Mutating a minibinder against 7,8-dihydroneopterin aldolase

The target is 7,8-dihydroneopterin aldolase from an unclassified bacterium.

Target sequence: MNTLRLKNMKIFAYHGVNNYEKKFGAEFQIDLEITYDNNKSFISDKLKDVINYEEVYVDVEYCVKENKYNLIEALAEEILNFIMLKYTVVETSVVRVRKPFAPIKGIFDNIEFEIAKKRSDYE

Starting binder sequence: SNALERNVTQQLRESIEHKAEESESADEFAEKVEEFKKDVEEMEDVPGFSVSAKRDGNVFTITISYNGEPMLVLRLRLNIQDR

Here is the predicted structure of the unmutated complex.
């Protein structure tokens, strides 16, 4: 079982409940962790034998930029579902979405939501 | 200052910085700055914010204010490359 991680993908998008959030946008931070069994040797040194992380980044960016959600939970679930449905070799996936400057009366760096699913959740 | 107004100010900062990154020229950014000023003044859910801007060639000085008081001053230089 192997793990691929795309850490702290910074993507500008227009998610949020408040109208000003939807109008002005923010830089969201995304983590993706995926596990899969490798039936092929990595010593082959061939791109076709691995999950293409450039393609995965483009897919995450697409989910984030081409949708407009009120809740980071919905965004996280959309990303997770897209990855699990497209990359059928993946056994488990974890998505974390961080939202900067949350509209609350508090001092903190960001709010983070994490969602995890496994292949059996899609059967 | 209020934590809410500070958080809104920083989100507005990210927005205008993003518009600068998207711009292919200083003239294009100048148009986005005018639209940004209008959009900020029309905010109903967080009233009291306003924006002023000064342009010197490719350098923009942008002030985000709350109830007439400056919250943040930005100086943005557009380093435009040929495409």
């Amino acid at each position: 079982m192997n793990t691929l991680r795309l850490k702290n993908m910074k993507i500008f998008a227009y998610h949020g409940v408040n109208n000003y959030e939807k109008k002005f946008g923010a830089e969201f931070q995304i983590d993706l962790e995926i596990t899969y069994d490798n039936n092929k040797s990595f010593i082959s040194d061939k791109l076709k034998d691995v999950i293409n992380y450039e393609e995965v980044y483009v897919d995450v960016e697409y989910c984030v930029k081409e949708n407009k959600y009120n809740l980071i939970e919905a965004l996280a679930e959309e990303i997770l579902n897209f990855i699990m449905l497209k990359y059928t070799v993946v056994e488990t996936s974890v998505v974390r979405v961080r939202k900067p400057f949350a509209p609350i009366k508090g001092i903190f760096d960001n709010i983070e939501f994490e969602i995890a699913k496994k292949r059996s959740d899609y059967e | 200052s209020n934590a809410l107004e500070r958080n809104v100010t920083q989100q507005l900062r990210e927005s205008i910085e993003h518009k600068a990154e998207e711009s292919e020229s200083a003239d294009e950014f100048a148009e986005k700055v005018e639209e940004f000023k209008k959009d900020v003044e029309e905010m109903e859910d967080v009233p009291g914010f306003s924006v002023s801007a000064k342009r010197d060639g490719n350098v923009f000085t942008i002030t985000i204010s709350y109830n007439g008081e400056p919250m943040l001053v930005l100086r943005l230089r557009l380093n435009i490359q040929d495409r």

Every structure here, and every shift in binding, is a computational prediction that no measurement has confirmed.

1. Problem: A3, in the binder's first helix, rests against target K105. What does A3→P do? Solution: Predicted binding is about the same, so the starting sequence remains the working design. Proline keeps the contact and also reaches target G106. It often disrupts helices, but is probably tolerated this near the start of one.

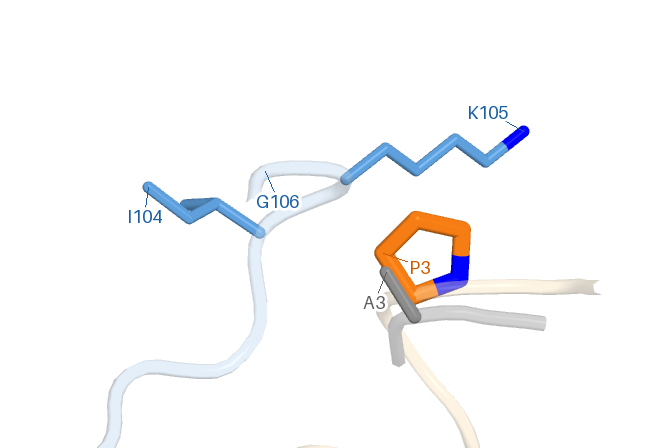
A3→P beside target I104, K105 and G106, with the old side chain gray, the new one orange and target residues blue. Dashes in these pictures mark polar contacts in a single prediction; the text counts only contacts that most of the models share.

2. Problem: In the same helix, Q10 touches target F101, while S15 lies against target F24 and hydrogen-bonds to its backbone. What follows from Q10→M with S15→Y? Solution: The mutant is level with the working design in silico and is not kept. Methionine still meets F101. Tyrosine gives up the hydrogen bond but touches target F12 as well as F24, so added aromatic contact may offset the loss.

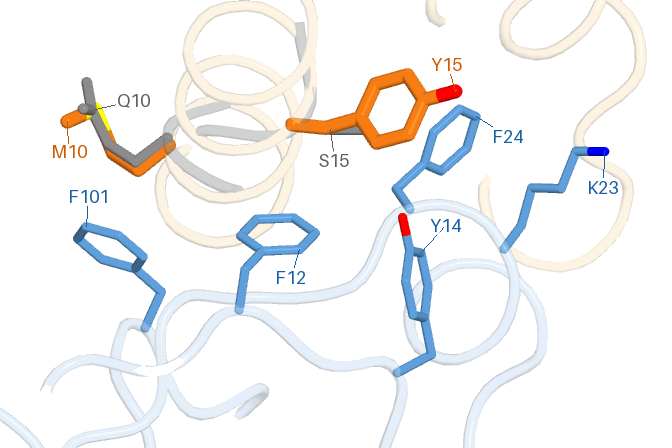
S15→Y and Q10→M with target F12, Y14, K23, F24 and F101.

3. Problem: Farther along the first helix, H18 leans on target F12. How does H18→V fare? Solution: It is predicted to impair binding and is dropped. Valine still touches F12, but binder N7 loses its hydrogen bond to the backbone of target I104. A shorter side chain may support the helix less well, letting it shift.

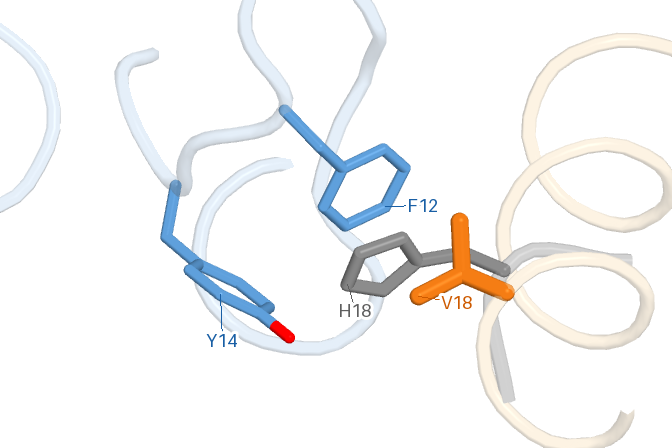
H18→V near target F12 and Y14.

4. Problem: Binder S15 hydrogen-bonds to the backbone of target F24, and D45, in a binder loop, does likewise with target N19 and Y20. What happens with S15→L and D45→S? Solution: The mutant underperforms badly in silico and is discarded. It cannot be placed reliably on the target, so its contacts are unknown. Leucine's side chain cannot hydrogen-bond and serine lacks aspartate's reach and charge, so both anchors may suffer, but the blame cannot be divided.

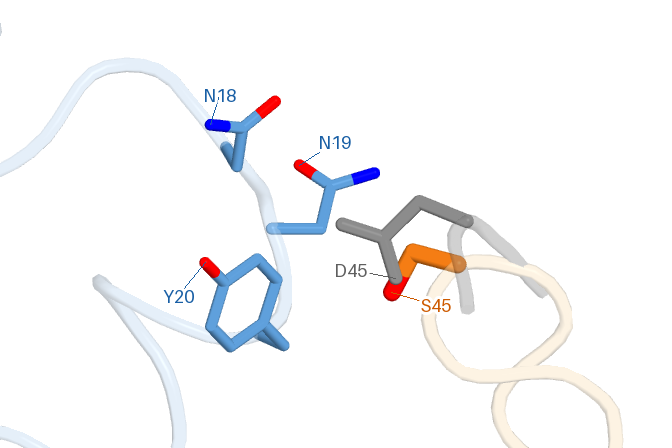
D45→S, laid onto the working design's pose, with target N18, N19 and Y20.

5. Problem: V8, in the binder's first helix, sits against target Y20. What comes of V8→R? Solution: The mutation is predicted to impair binding, and valine stays. Arginine keeps the contact and adds a hydrogen bond to Y20, yet binder A3 leaves target K105, binder Q11 leaves target E21, and binder N7 loses its bond to target I104. Accommodating the long side chain apparently costs more than the new bond returns.

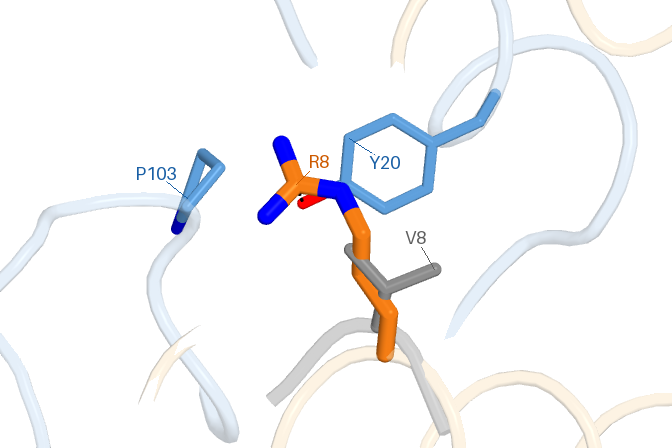
V8→R beside target Y20 and P103.

6. Problem: Binder E14, in the first helix, hydrogen-bonds to the backbone of target E27 and touches target F101. D39, in the second helix, meets target K23 and F24. What about E14→I with D39→W? Solution: This pair underperforms in silico and is set aside. Tryptophan keeps the same neighbours. Isoleucine touches target F12 and F101 without the backbone bond, and binder Q11 stops resting against target E21 and G25. The missing bond is a plausible cause, though neither mutation is isolated.

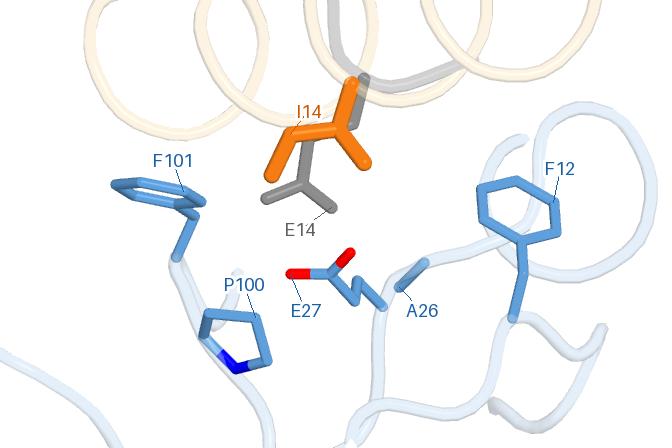
E14→I among target F12, A26, E27, P100 and F101.

7. Problem: Binder E14 bonds to the target backbone at E27, and binder D45 does so at N19 and Y20. What is the effect of E14→Q with D45→E? Solution: The pair is predicted to improve binding, and this mutant becomes the working design. Q14 keeps its bond and its contact with target F101, and now also lies against E27. E45 reaches target N18 while still touching N19 and Y20 and bonding to N19, although binder Q11 and V46 ease away from Y20. A neutral amide may avoid repulsion from acidic E27, and the longer glutamate may fit the target loop better. Either could account for the gain.

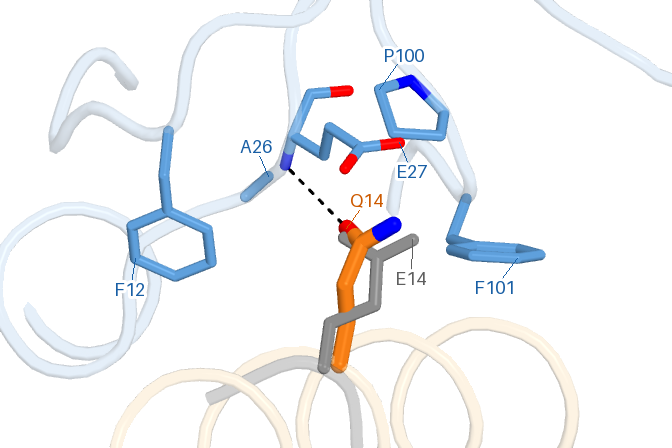
E14→Q among target F12, A26, E27, P100 and F101.

8. Problem: F36, in the binder's second helix, contacts target F24. What does F36→Q change? Solution: In silico the mutant underperforms, so phenylalanine is retained. Glutamine only grazes F24, and the first helix loses contacts with target I104 and K105. The F24 ring probably prefers a large nonpolar neighbour to a flexible amide.

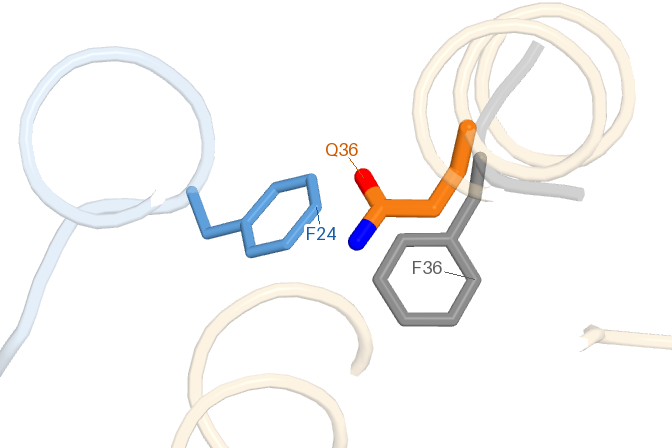
F36→Q next to target F24.

9. Problem: Binder H18 touches target F12, and V46, in the binder's loop, now just brushes target Y20. How do H18→A and V46→H turn out? Solution: Together they are predicted to impair binding, and neither is kept. Alanine still meets F12 and the new histidine reaches Y20, but binder N7 loses its contact with target F101 and its bond to target A102. Shrinking position 18 may again unsettle the helix, as in mutant 3, though V46→H could contribute.

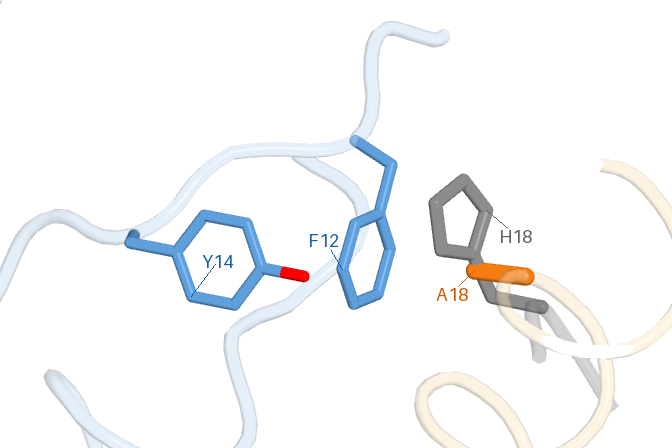
H18→A near target F12 and Y14.

10. Problem: In the first helix, Q11 touches target E21 and bonds to the backbone of target G25, while Q14 bonds to that of target E27. Where do Q11→S and Q14→Y lead? Solution: The mutant underperforms by a wide margin in silico and is dropped. Serine hardly reaches target Y20 or G25, and tyrosine retains only the contact with target F101. Losing the backbone bonds from the middle of the helix is the likely cause, with each mutation's share unknown.

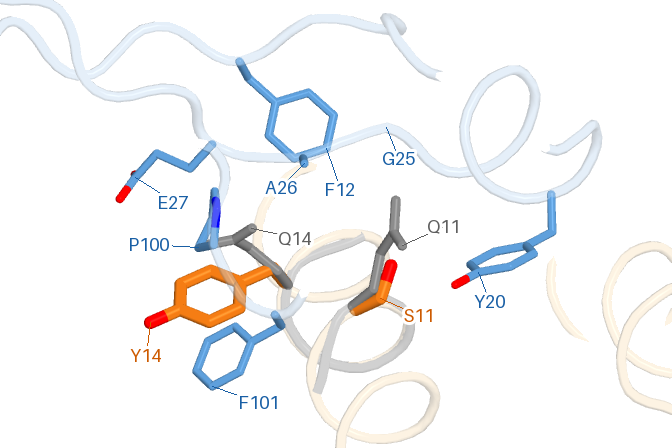
Q14→Y and Q11→S with target F12, Y20, G25, E27 and F101.

11. Problem: Binder Q10 lies against target F101. What does Q10→M do alone? Solution: It leaves predicted binding essentially unchanged and is not adopted. Methionine meets the same ring, and binder V46 regains contact with target Y20. Since the two side chains are similar in length, the glutamine amide seems to add little here.

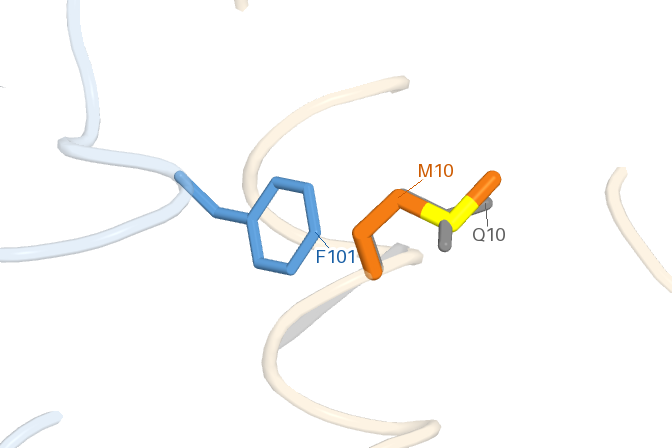
Q10→M beside target F101.

12. Problem: N7, in the binder's first helix, touches target F101 and hydrogen-bonds to the target backbone at A102, I104 and G106. Binder Q14 bonds to target E27. What results from N7→T with Q14→Y? Solution: The combination is predicted to impair binding severely and is discarded. Threonine touches target F101, A102 and P103 but bonds only to A102, while tyrosine again loses E27. This mutant shares Q14→Y with mutant 10, which casts suspicion on the tyrosine without isolating it.

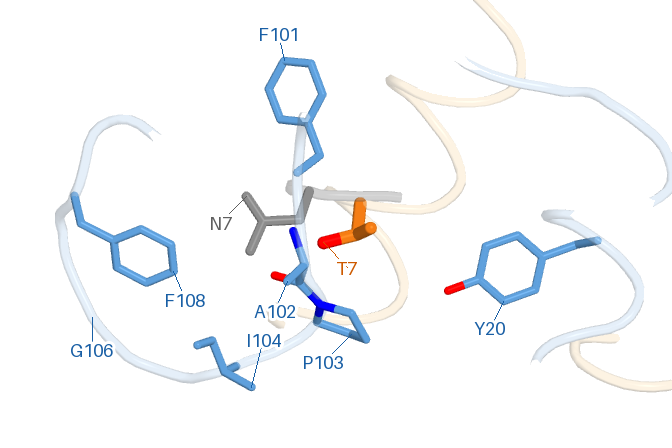
N7→T with target Y20, F101, A102, P103, I104 and G106.

13. Problem: Binder N7 bonds to the target loop from A102 to G106, and binder F36 meets target F24. What if N7→T is paired with F36→W? Solution: The mutant roughly matches the working design in silico and does not replace it. Threonine makes the same contacts as before, and tryptophan stays against F24. This points further toward Q14→Y as the main cost in mutant 12. Threonine's remaining bond and added contacts may suffice, or tryptophan may be masking a loss.

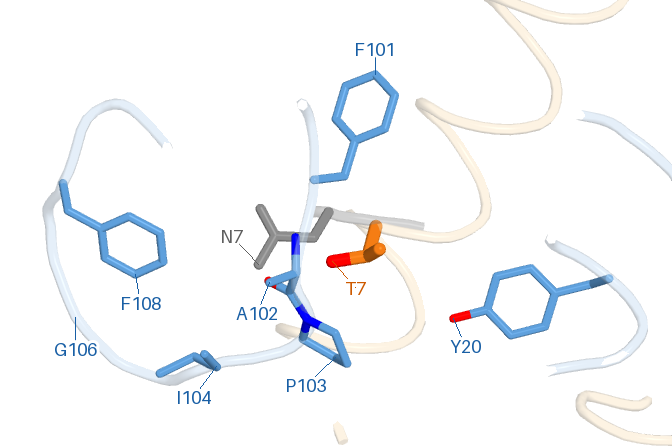
N7→T amid target F101, A102, P103, I104, G106 and F108.

14. Problem: The amide of binder N7 bonds to target A102, I104 and G106. How does N7→I compare? Solution: It underperforms in silico, and asparagine stays. Isoleucine touches target F101 and A102 with no hydrogen bonds, and binder A3 and L4 lose contacts with the same loop. Isoleucine is branched like threonine but has no hydroxyl, which suggests that this backbone needs a polar partner.

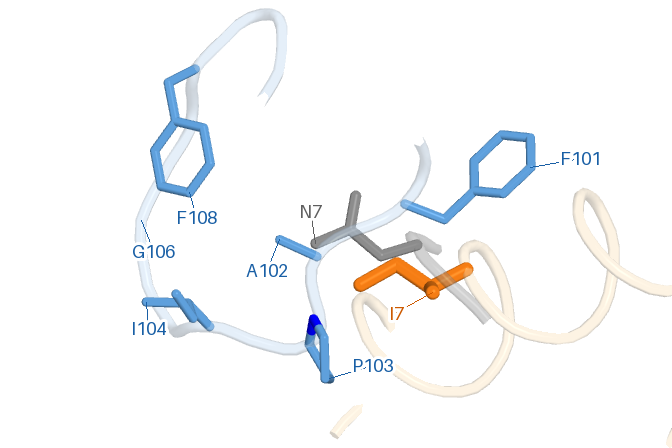
N7→I with target F101, A102, P103, I104, G106 and F108.

15. Problem: V46, in the binder's loop, makes only glancing contact with target Y20. What does V46→L bring? Solution: The mutation is predicted to improve binding and joins E14→Q and D45→E in the working design. Leucine settles against Y20, as does binder Q11. Binder M43 also reaches target N19, and binder D39 forms a salt bridge with target K23. The extra carbon probably closes a gap beside the ring and helps seat the neighbouring residues.

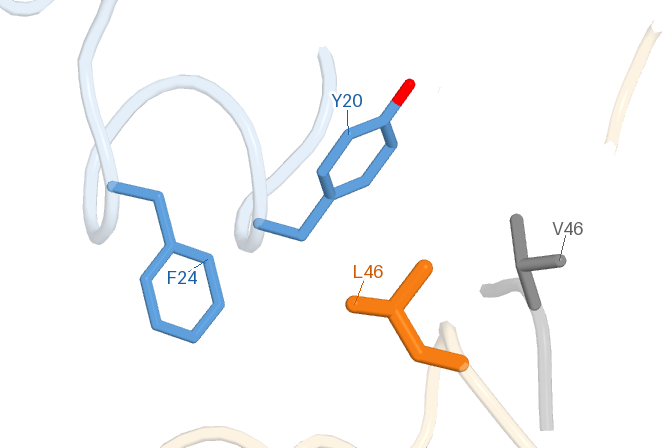
V46→L beside target Y20 and F24.

16. Problem: Binder N7 bonds to target A102, I104 and G106, while binder D39 touches target F24 and pairs with the charge of target K23. What do N7→I and D39→Y do together? Solution: They are predicted to impair binding and are left behind. Isoleucine contacts only target F101, and tyrosine stays against K23 and F24 without the salt bridge. Given mutant 14, N7→I could explain the decline, so the value of the salt bridge remains uncertain.

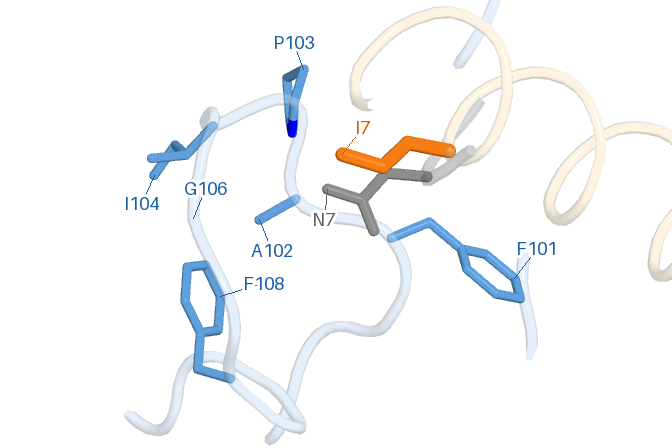
N7→I near target F101, A102, P103, I104, G106 and F108.

17. Problem: Binder N7 sits beside target F101, bonded to the backbone of that loop. What is the result of N7→Y? Solution: The mutant underperforms in silico and is not kept. Tyrosine spreads across target Y20, E21, F101, A102 and P103 and hydrogen-bonds to target E21 and K99. The original backbone bonds vanish, however, and binder A3 leaves target K105 and G106. Broader contact apparently cannot replace a close fit to the loop backbone.

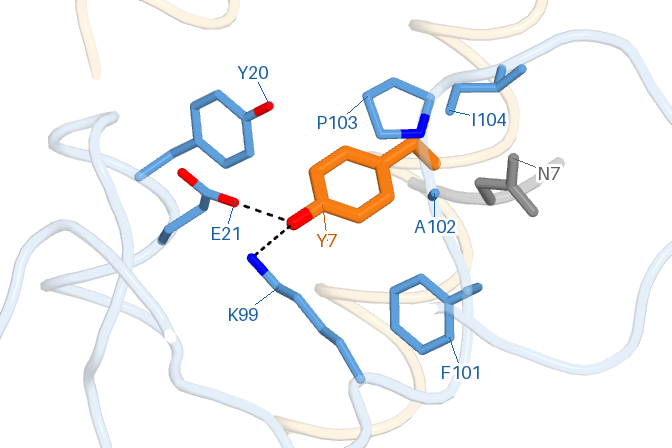
N7→Y among target Y20, E21, K99, F101, A102, P103 and I104.

18. Problem: Binder Q10 touches target F101, whereas L74, in the binder's third strand, has no lasting contact with the target. How does Q10→M with L74→V perform? Solution: Predicted binding hardly moves, and the working design stands. Methionine meets F101 and valine remains off the interface, which probably explains the indifference. Binder Q11 loses its contact with target Y20 at no evident cost.

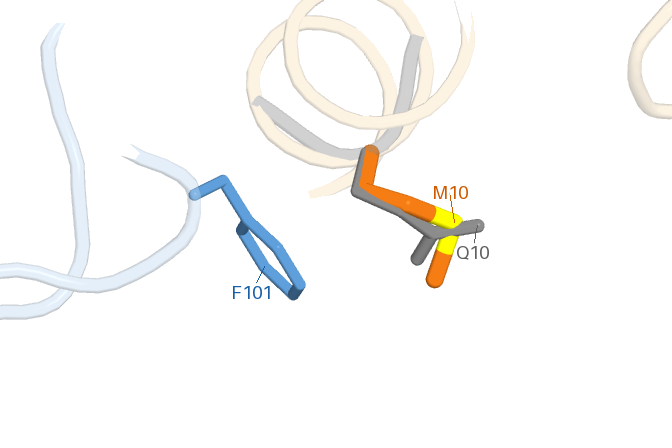
Q10→M next to target F101.

19. Problem: With L46 in the binder, Q10 still rests on target F101. What does Q10→M do by itself in this setting? Solution: The mutant ties with the working design in silico, so glutamine remains. Methionine keeps the contact and nothing else changes at the interface, again suggesting that either side chain serves this ring.

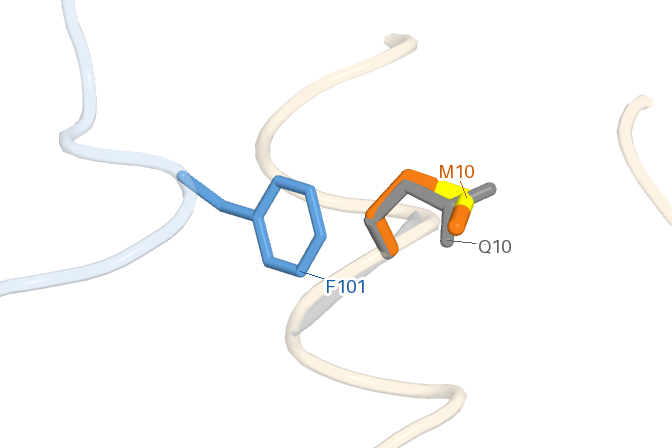
Q10→M alongside target F101.

The best design overall is mutant 15, which carries E14→Q, D45→E and V46→L. It far outperforms the starting design in silico, and its interface is predicted with confidence.

Final binder sequence: SNALERNVTQQLRQSIEHKAEESESADEFAEKVEEFKKDVEEMEELPGFSVSAKRDGNVFTITISYNGEPMLVLRLRLNIQDR

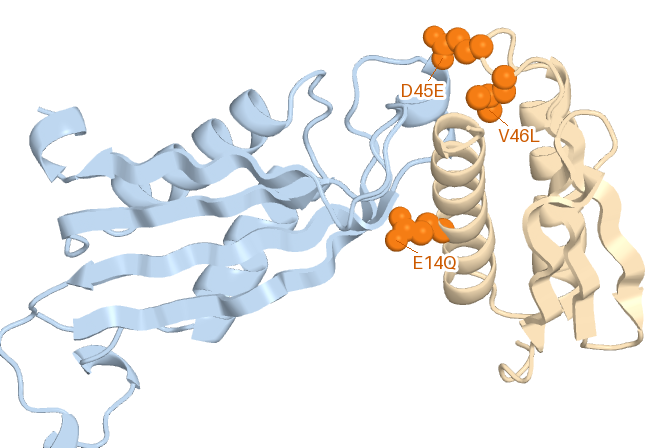
The whole final complex, with the target pale blue, the binder pale orange and side chains that differ from the start as orange spheres.

The predictions favor a binder that offers polar side chains to the target's exposed backbone. Along the first helix, N7 bonds to target A102, I104 and G106, Q11 to target G25, Q14 to target E27, and S15 to target F24. From the binder's loop, E45 bonds to target N19 and Y20. Position 7 appears to need a compact hydrogen-bonding residue, and neutral glutamine at 14 and glutamate at 45 are favored as a pair.

Around these anchors, the predictions favor well-fitted cover for the target's aromatic rings. Binder V8, M43 and L46 meet target Y20, with leucine preferred to valine at 46. Binder L12, V40 and an aromatic residue at 36 meet target F24, and binder H18 meets target F12. Proline at binder position 3 and methionine at 10 are tolerated without predicted gain.

In the binder, the predictions argue against isoleucine or tyrosine at 7, arginine at 8, a small side chain at 18 and glutamine at 36. On the weaker evidence of paired mutations, they also discourage isoleucine or tyrosine at 14, serine at 11 or 45, leucine at 15 and large aromatics at 39. A new contact brings no predicted gain here when it comes from a side chain that gives up all its bonds to the target's backbone.